The target was a site-specific integrase from Chitinibacteraceae.

Target sequence: MNRDLTEDELRRLFKCLKNHRADPLARRDLAVYQFLNETGLRINEFAQTTKGDARQWIQNARLFIAASRRKGVRTQAGRIERRDHSYLLNQTASNALRELLTLNEQQMRSQGDLWDDDCPLVVAKTGAALSVRSYQARLQGWANQAGLPAGISPHCFRHTVAQRTRRQTVASDPFLQVAYKLGQSARASAMLYSKPSRQELEAEAERLEGHRGGRTPKREFLRGMHA

Starting nanobody, numbered sequentially rather than by an antibody scheme: QVQLVESGGGSAQPGGSLRLSCAVSGSISNLKSAGWFRQAPGKQRELVARINKSRPSPNYADSVKGRFTISRDNGWNTVYLQSNSLKPEDSAVYYCNVIIKNPDTGLWEPYWGQGTQVTVSS

Folding the sequences together gives this model.
């Protein structure tokens, strides 16, 4: 299921992870999700991130991923096009990277430490990069433990960032602003994010039901609108 | 395709020795490290010893320091574990591991052998 996360779902997920901060893997996963929730990076792009990348991004307060390291997008002509991606890092994202660097250095020392900047930022017990399948499995486990619905995946953070950016920007073309933040074409952003977010639908439902003479118990989602 | 084949496992008495070997074949020009892991029944796989290509000194689990020695040939085509003063708690399946950077993705990927059983009599 590829959907955004509501603010309540994010709060519950992060609270669950924070309650387990004695576990270094929970600290690591929390930092990963905090970073994804601020940046919207695709999980395969994040998985390629090195210690050197993280240090440089923190130093410059800006992430940068060269086109050669990104998955291409199909153009209307059928060609695969690749684009550089660069975007500002806020303090929450930078702090998440600092935490990941700290945890990496602790882990790598115990596992025969690979010191160069080319080392992956997030590693499995072997010292290899943590796999995309592992990221998915671990997030599903945390989401389940936090009482969230099935089908939560790392891509949900990207949808969440896109919708948050679209709603919050004052720019004249919100889809261009989303495309800028996510490193994608404005056309792709329009195709993917033209529909209201789940949060927007729920907020409007609350406004509409309150407007008609008082609030009733909040509905979990707008079930009948999609049938 | 990278392939790892372990040999040299078997049975030993306490205080005995075994020498494990791992033949590494395929494209290894981007190799970052080689090592040995082990897994006893009911336990998680644990690091025994590792050599990083960027560092001169091997790293050992505390439980094997002074008893086990990891080494390799100059070409990194064979990795060895000399296991001395064996104890019953050393009984496990031993796995050879290498980590190689995939030049297309940049990801550091693990490769494993099939494992070789080491059994030390209690």

Every structure and effect on binding described here was computed, and none was measured.

## Step 1: Lys32, Pro56 and Gly106

The binder received arginine in place of Lys32 in CDR1, aspartate in place of Pro56 in CDR2 and arginine in place of Gly106 in CDR3. Lys32 had formed a salt bridge with target Asp118, while the other two had no steady contact.

Predicted affinity rose, and this design became the parent sequence. Arg32 formed a salt bridge with target Asp113, hydrogen-bonded to the Leu114 backbone and lay against Trp115. Arg106 bonded to the backbone of target Ser68 and rested on Arg69, while Asp56 found no partner. The arginines' reach and hydrogen-bonding capacity probably helped, though no edit was isolated.

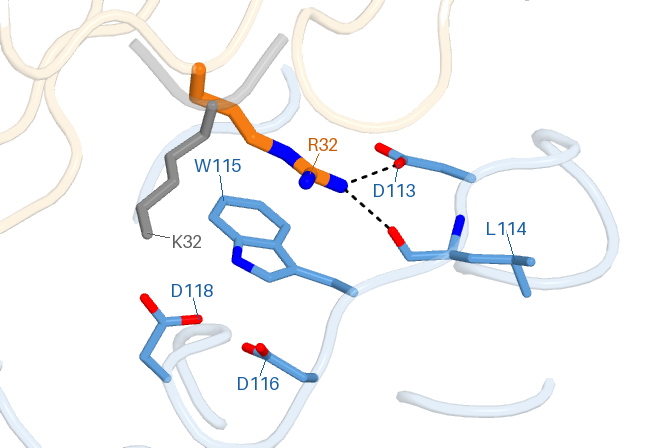
Arginine (orange) in place of Lys32 (gray), with target residues Asp113, Leu114, Trp115 and Asp118 in blue. Only one of the repeated predictions is pictured each time, with dashes for its possible hydrogen bonds; some don't hold up in repeat predictions, and the text doesn't count them.

## Step 2: Ser54, Ile99 and Trp108

This step put arginine in place of Ser54 in CDR2, with leucine in place of Ile99 and tyrosine in place of Trp108 in CDR3. Ser54 had no steady contact, and Ile99 lay against target Gly127 and Ala128. Trp108 packed against target Trp115 and Pro120 and hydrogen-bonded to the backbones of Asp118 and Ala129.

The result was a large predicted loss, and the parent sequence stayed. The binder could not be placed reliably. The CDR3 edits were the likelier causes, since both altered contacting residues.

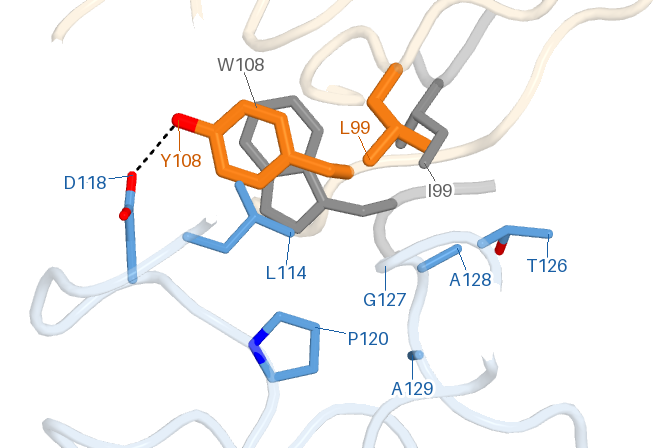
Tyrosine in place of Trp108 and leucine in place of Ile99, with target Asp118, Pro120 and Thr126 to Ala129.

## Step 3: Ser33, Ile99 and Trp108

Leucine in place of Ile99 and tyrosine in place of Trp108 were next combined with glutamine in place of Ser33, a CDR1 residue with no steady target contact.

Predicted affinity fell sharply, and the edits were dropped. Again no dependable pose emerged, which pointed toward the shared CDR3 pair without separating its members.

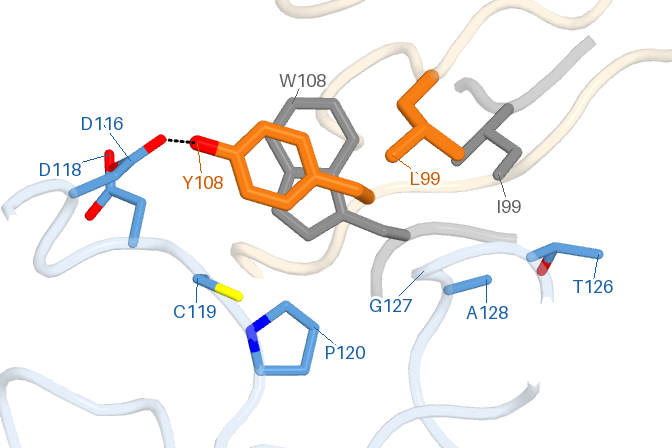
Tyrosine in place of Trp108 and leucine in place of Ile99, with target Asp118 to Pro120 and Thr126 to Ala128.

## Step 4: Asn52

The single edit was isoleucine in place of Asn52, a CDR2 residue that hydrogen-bonded to target Asp113.

This was expected to reduce affinity and was not kept. Ile52 touched Asp113 but made no hydrogen bond, suggesting that a hydrocarbon side chain suited this acidic neighbor less well than an amide.

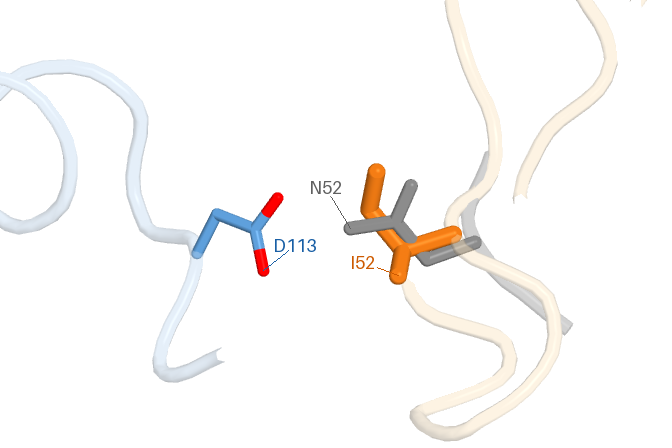
Isoleucine in place of Asn52, with target Asp113.

## Step 5: Trp108

Leucine went in place of Trp108, the CDR3 residue contacting target Trp115, Pro120 and the Asp118 and Ala129 backbones.

Predicted binding was reduced, so tryptophan stayed. The binder shifted, and Leu108 lay against target Asp118 and Cys119 without either hydrogen bond. Binder Arg32 traded target Asp113 and Trp115 for salt bridges with Asp116 and Asp118, while framework Phe37 left target Thr126. The bulky indole appeared to help set the whole binder's position.

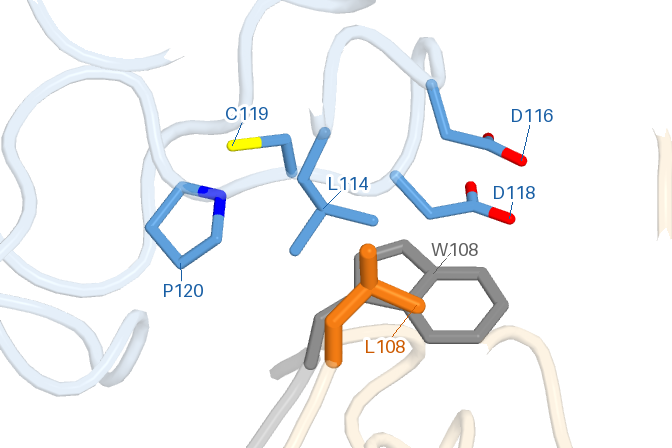
Leucine in place of Trp108, with the old binder laid onto the new pose and target Asp118, Cys119 and Pro120 shown.

## Step 6: Ile99, Arg106 and Trp108

CDR3 took leucine in place of Ile99, proline in place of Arg106 and tyrosine in place of Trp108. Arg106 had engaged target Ser68 and Arg69, while the other two covered the loop region around target Trp115 and Ala128.

A large predicted loss ruled the set out, and no reliable complex was modelled. Proline cannot donate hydrogen bonds and may have constrained CDR3, but its companion edits had already fared badly without it.

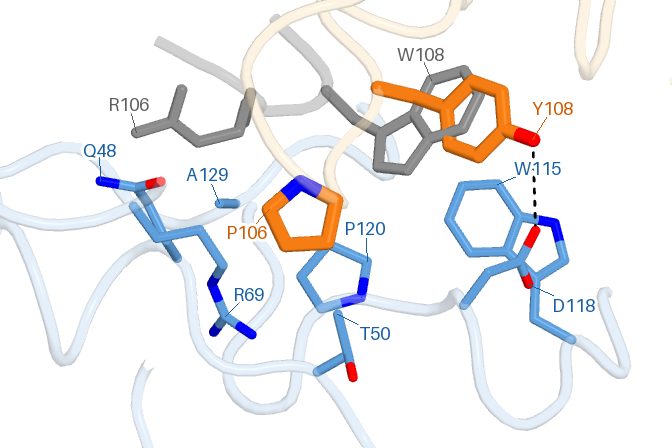
Tyrosine in place of Trp108 and proline in place of Arg106, with target Gln48, Arg69, Trp115 and Asp118.

## Step 7: Arg50

Methionine was tried in place of Arg50, a CDR2 residue that hydrogen-bonded to the backbone of target Thr126.

The edit was predicted to diminish binding greatly and was discarded. Met50 only grazed Thr126. Binder Ile99 gained contact with that threonine, while binder Arg106 came near the like-charged target Arg69. Methionine keeps much of arginine's length but none of its side-chain donors, so the missing bond was a plausible cause.

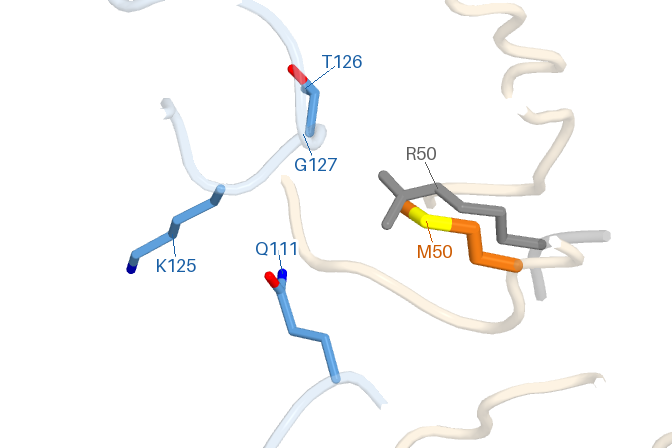
Methionine in place of Arg50, with target Gln111, Lys125, Thr126 and Gly127.

## Step 8: Arg106, Trp108 and Pro110

The CDR3 edits were proline in place of Arg106, arginine in place of Trp108 and alanine in place of Pro110. Among their contacts, the old residues had rested on target Arg69, Trp115 and Ala128, respectively.

Predicted binding was much reduced, leaving the parent sequence as it was. With no trustworthy pose, contacts could not explain the loss, although step 5 made removal of the tryptophan a likely contributor.

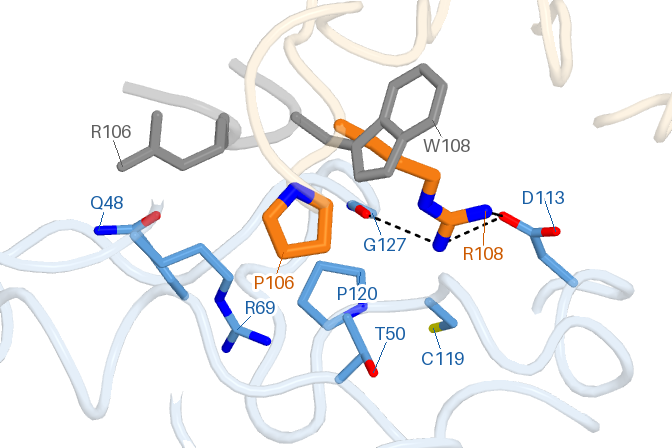
Arginine in place of Trp108 and proline in place of Arg106, with target Gln48, Arg69, Cys119 and Pro120.

## Step 9: Arg50, Asn52 and Arg55

CDR2 received valine in place of Arg50, tyrosine in place of Asn52 and lysine in place of Arg55. Arg50 had bonded to the target's Thr126 backbone and Asn52 to its Asp113, while Arg55 lay against its Leu114.

Predicted affinity fell, and none of the edits was retained. Val50 had no steady contact, Tyr52 merely touched target Asp113, and Lys55 met target Gly112 and bonded to its backbone. That new bond may have softened the loss, which was milder than with methionine at position 50 alone.

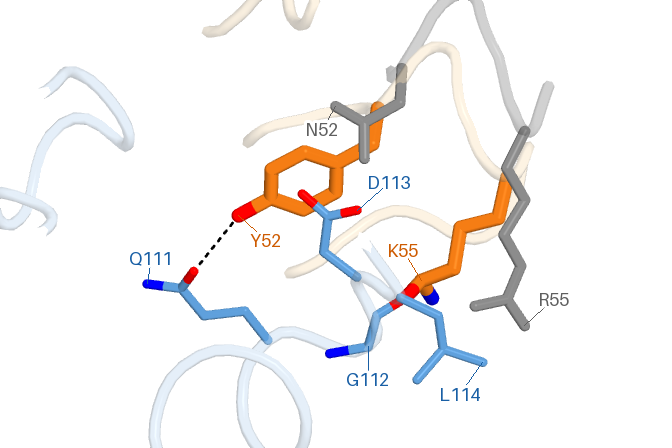
Lysine in place of Arg55 and tyrosine in place of Asn52, with target Gln111 to Leu114.

## Step 10: Pro110

Serine went in place of Pro110, the CDR3 residue resting on target Ala128.

This brought a predicted gain and joined the parent sequence. Ser110 touched target Thr126 and hydrogen-bonded to it. Binder Arg50 added a bond to target Gln111 and packing against Leu114, while binder Arg32 switched its salt bridge from target Asp113 to Asp118. Binder Asn52 now bonded to the backbones of target Asp113 and Leu114, and binder Arg55 left Leu114. A small hydroxyl probably suited the polar threonine, and removing the proline ring may have let the interface resettle.

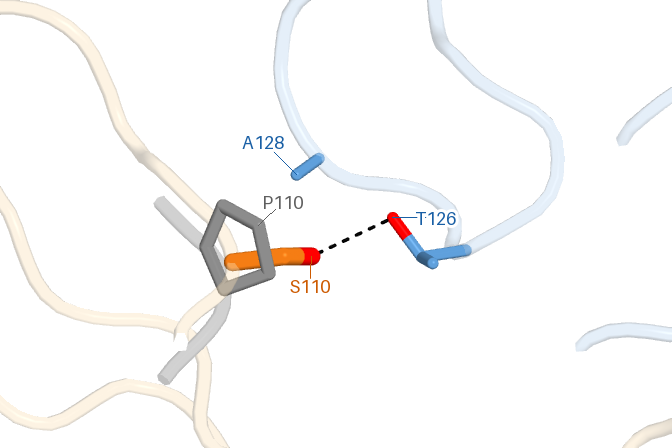
Serine in place of Pro110, with target Thr126 and Ala128.

## Step 11: Asn52, Arg106 and Trp108

This step put lysine in place of Asn52, aspartate in place of Arg106 and leucine in place of Trp108. Asn52 had held target Asp113 and Leu114, and Trp108 target Trp115 and Ala129. Arg106 had contacted target Gln48, Ser68 and Arg69, close to the like-charged Arg82.

Predicted affinity dropped steeply, and the set was rejected. The binder's placement was too uncertain to show whether aspartate suited the nearby target arginines. Leucine at 108 had already caused a predicted loss alone and probably contributed.

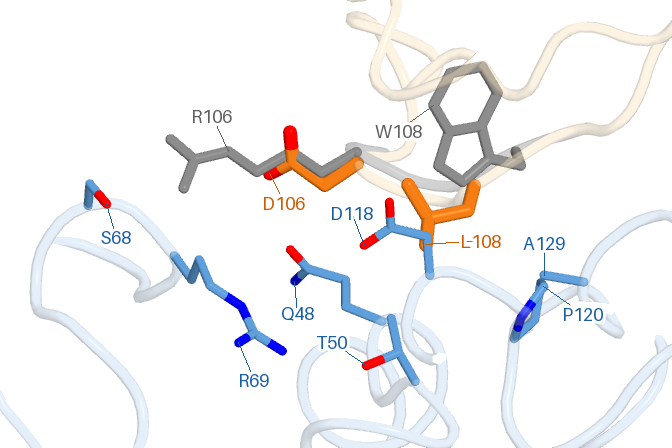
Leucine in place of Trp108 and aspartate in place of Arg106, with target Gln48, Ser68, Arg69 and Ala129.

## Step 12: Ile99

Leucine in place of Ile99 was tried alone. The isoleucine had packed against target Trp115 and Ala128.

The predicted loss was large, so isoleucine remained. Leu99 lay along target Thr126 to Ala128 and no longer touched Trp115. Binder Arg32 also lost Trp115, and binder Arg50 lost target Gln111 and Leu114. New salt bridges from binder Lys101 and Arg106 to target Asp118 and Asp53, respectively, did not compensate. As the two side chains are isomers, the position of the branch seemed to matter.

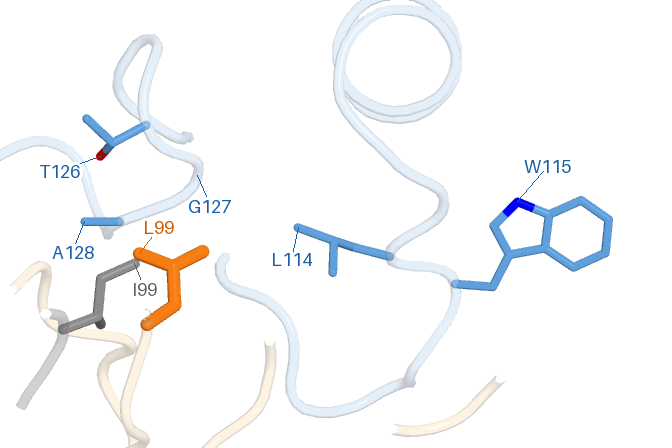
Leucine in place of Ile99, with target Leu114, Trp115 and Thr126 to Ala128.

## Step 13: Asn52

Serine was put in place of Asn52, which had bonded to the backbones of target Asp113 and Leu114 and packed against the latter.

The edit was expected to reduce affinity greatly and was not carried forward. Ser52 only brushed those residues. Binder Arg32, Arg50 and Arg55 lost contacts with target Trp115, Leu114 and Asp116, respectively. Serine, though polar, was probably too short to hold this loop.

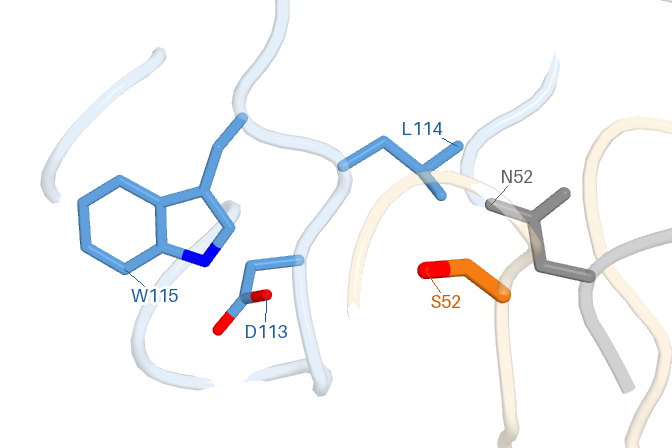
Serine in place of Asn52, with target Asp113, Leu114 and Trp115.

## Step 14: Trp108

Tyrosine in place of Trp108 was the only edit. The tryptophan had lain against target Trp115 and shared a main-chain hydrogen bond with target Ala129.

Predicted binding was severely reduced, and the edit was set aside. No reliable pose was found, as in every design carrying this tyrosine. An aromatic ring alone was apparently no substitute for the indole's size and shape, though the contacts did not explain why leucine had cost less in the earlier parent sequence.

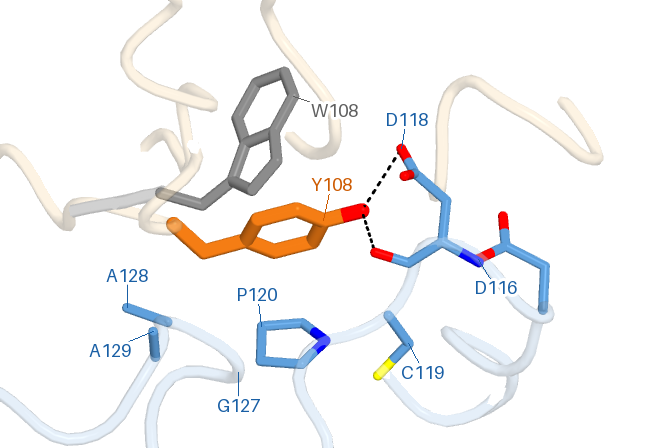
Tyrosine in place of Trp108, with target Asp118 to Pro120 and Gly127 to Ala129.

## The resulting design

The best design came from step 10 and carried Arg32, Asp56, Arg106 and Ser110. It showed a large predicted gain over the start, with moderate confidence in the modelled interface.

Final sequence: QVQLVESGGGSAQPGGSLRLSCAVSGSISNLRSAGWFRQAPGKQRELVARINKSRDSPNYADSVKGRFTISRDNGWNTVYLQSNSLKPEDSAVYYCNVIIKNPDTRLWESYWGQGTQVTVSS

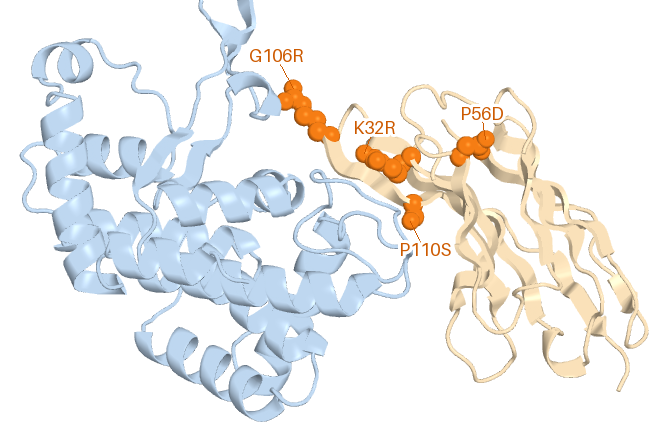
The final complex, with the target in pale blue, the binder in pale orange and side chains that differ from the start as orange spheres.

The predictions favored a binder that gripped two target loop stretches, Gln111 to Asp118 and Thr126 to Ala129, through shaped packing and hydrogen bonds, often to backbone. Against target Trp115, they preferred tryptophan at binder position 108 and isoleucine at 99. Around target Thr126, they preferred a long donor, arginine, at 50 and a small hydroxyl, serine, at 110, alongside framework Phe37 and Trp112. The amide of binder Asn52 suited target Asp113 and Leu114. Arginines at 32 and 106 were favored only as a group with Asp56.

The predictions argued against removing the hydrogen-bonding groups at binder positions 50 and 52, shortening residue 52 or replacing Trp108. Even the conservative choices of leucine at 99 and tyrosine at 108 each brought a large predicted loss.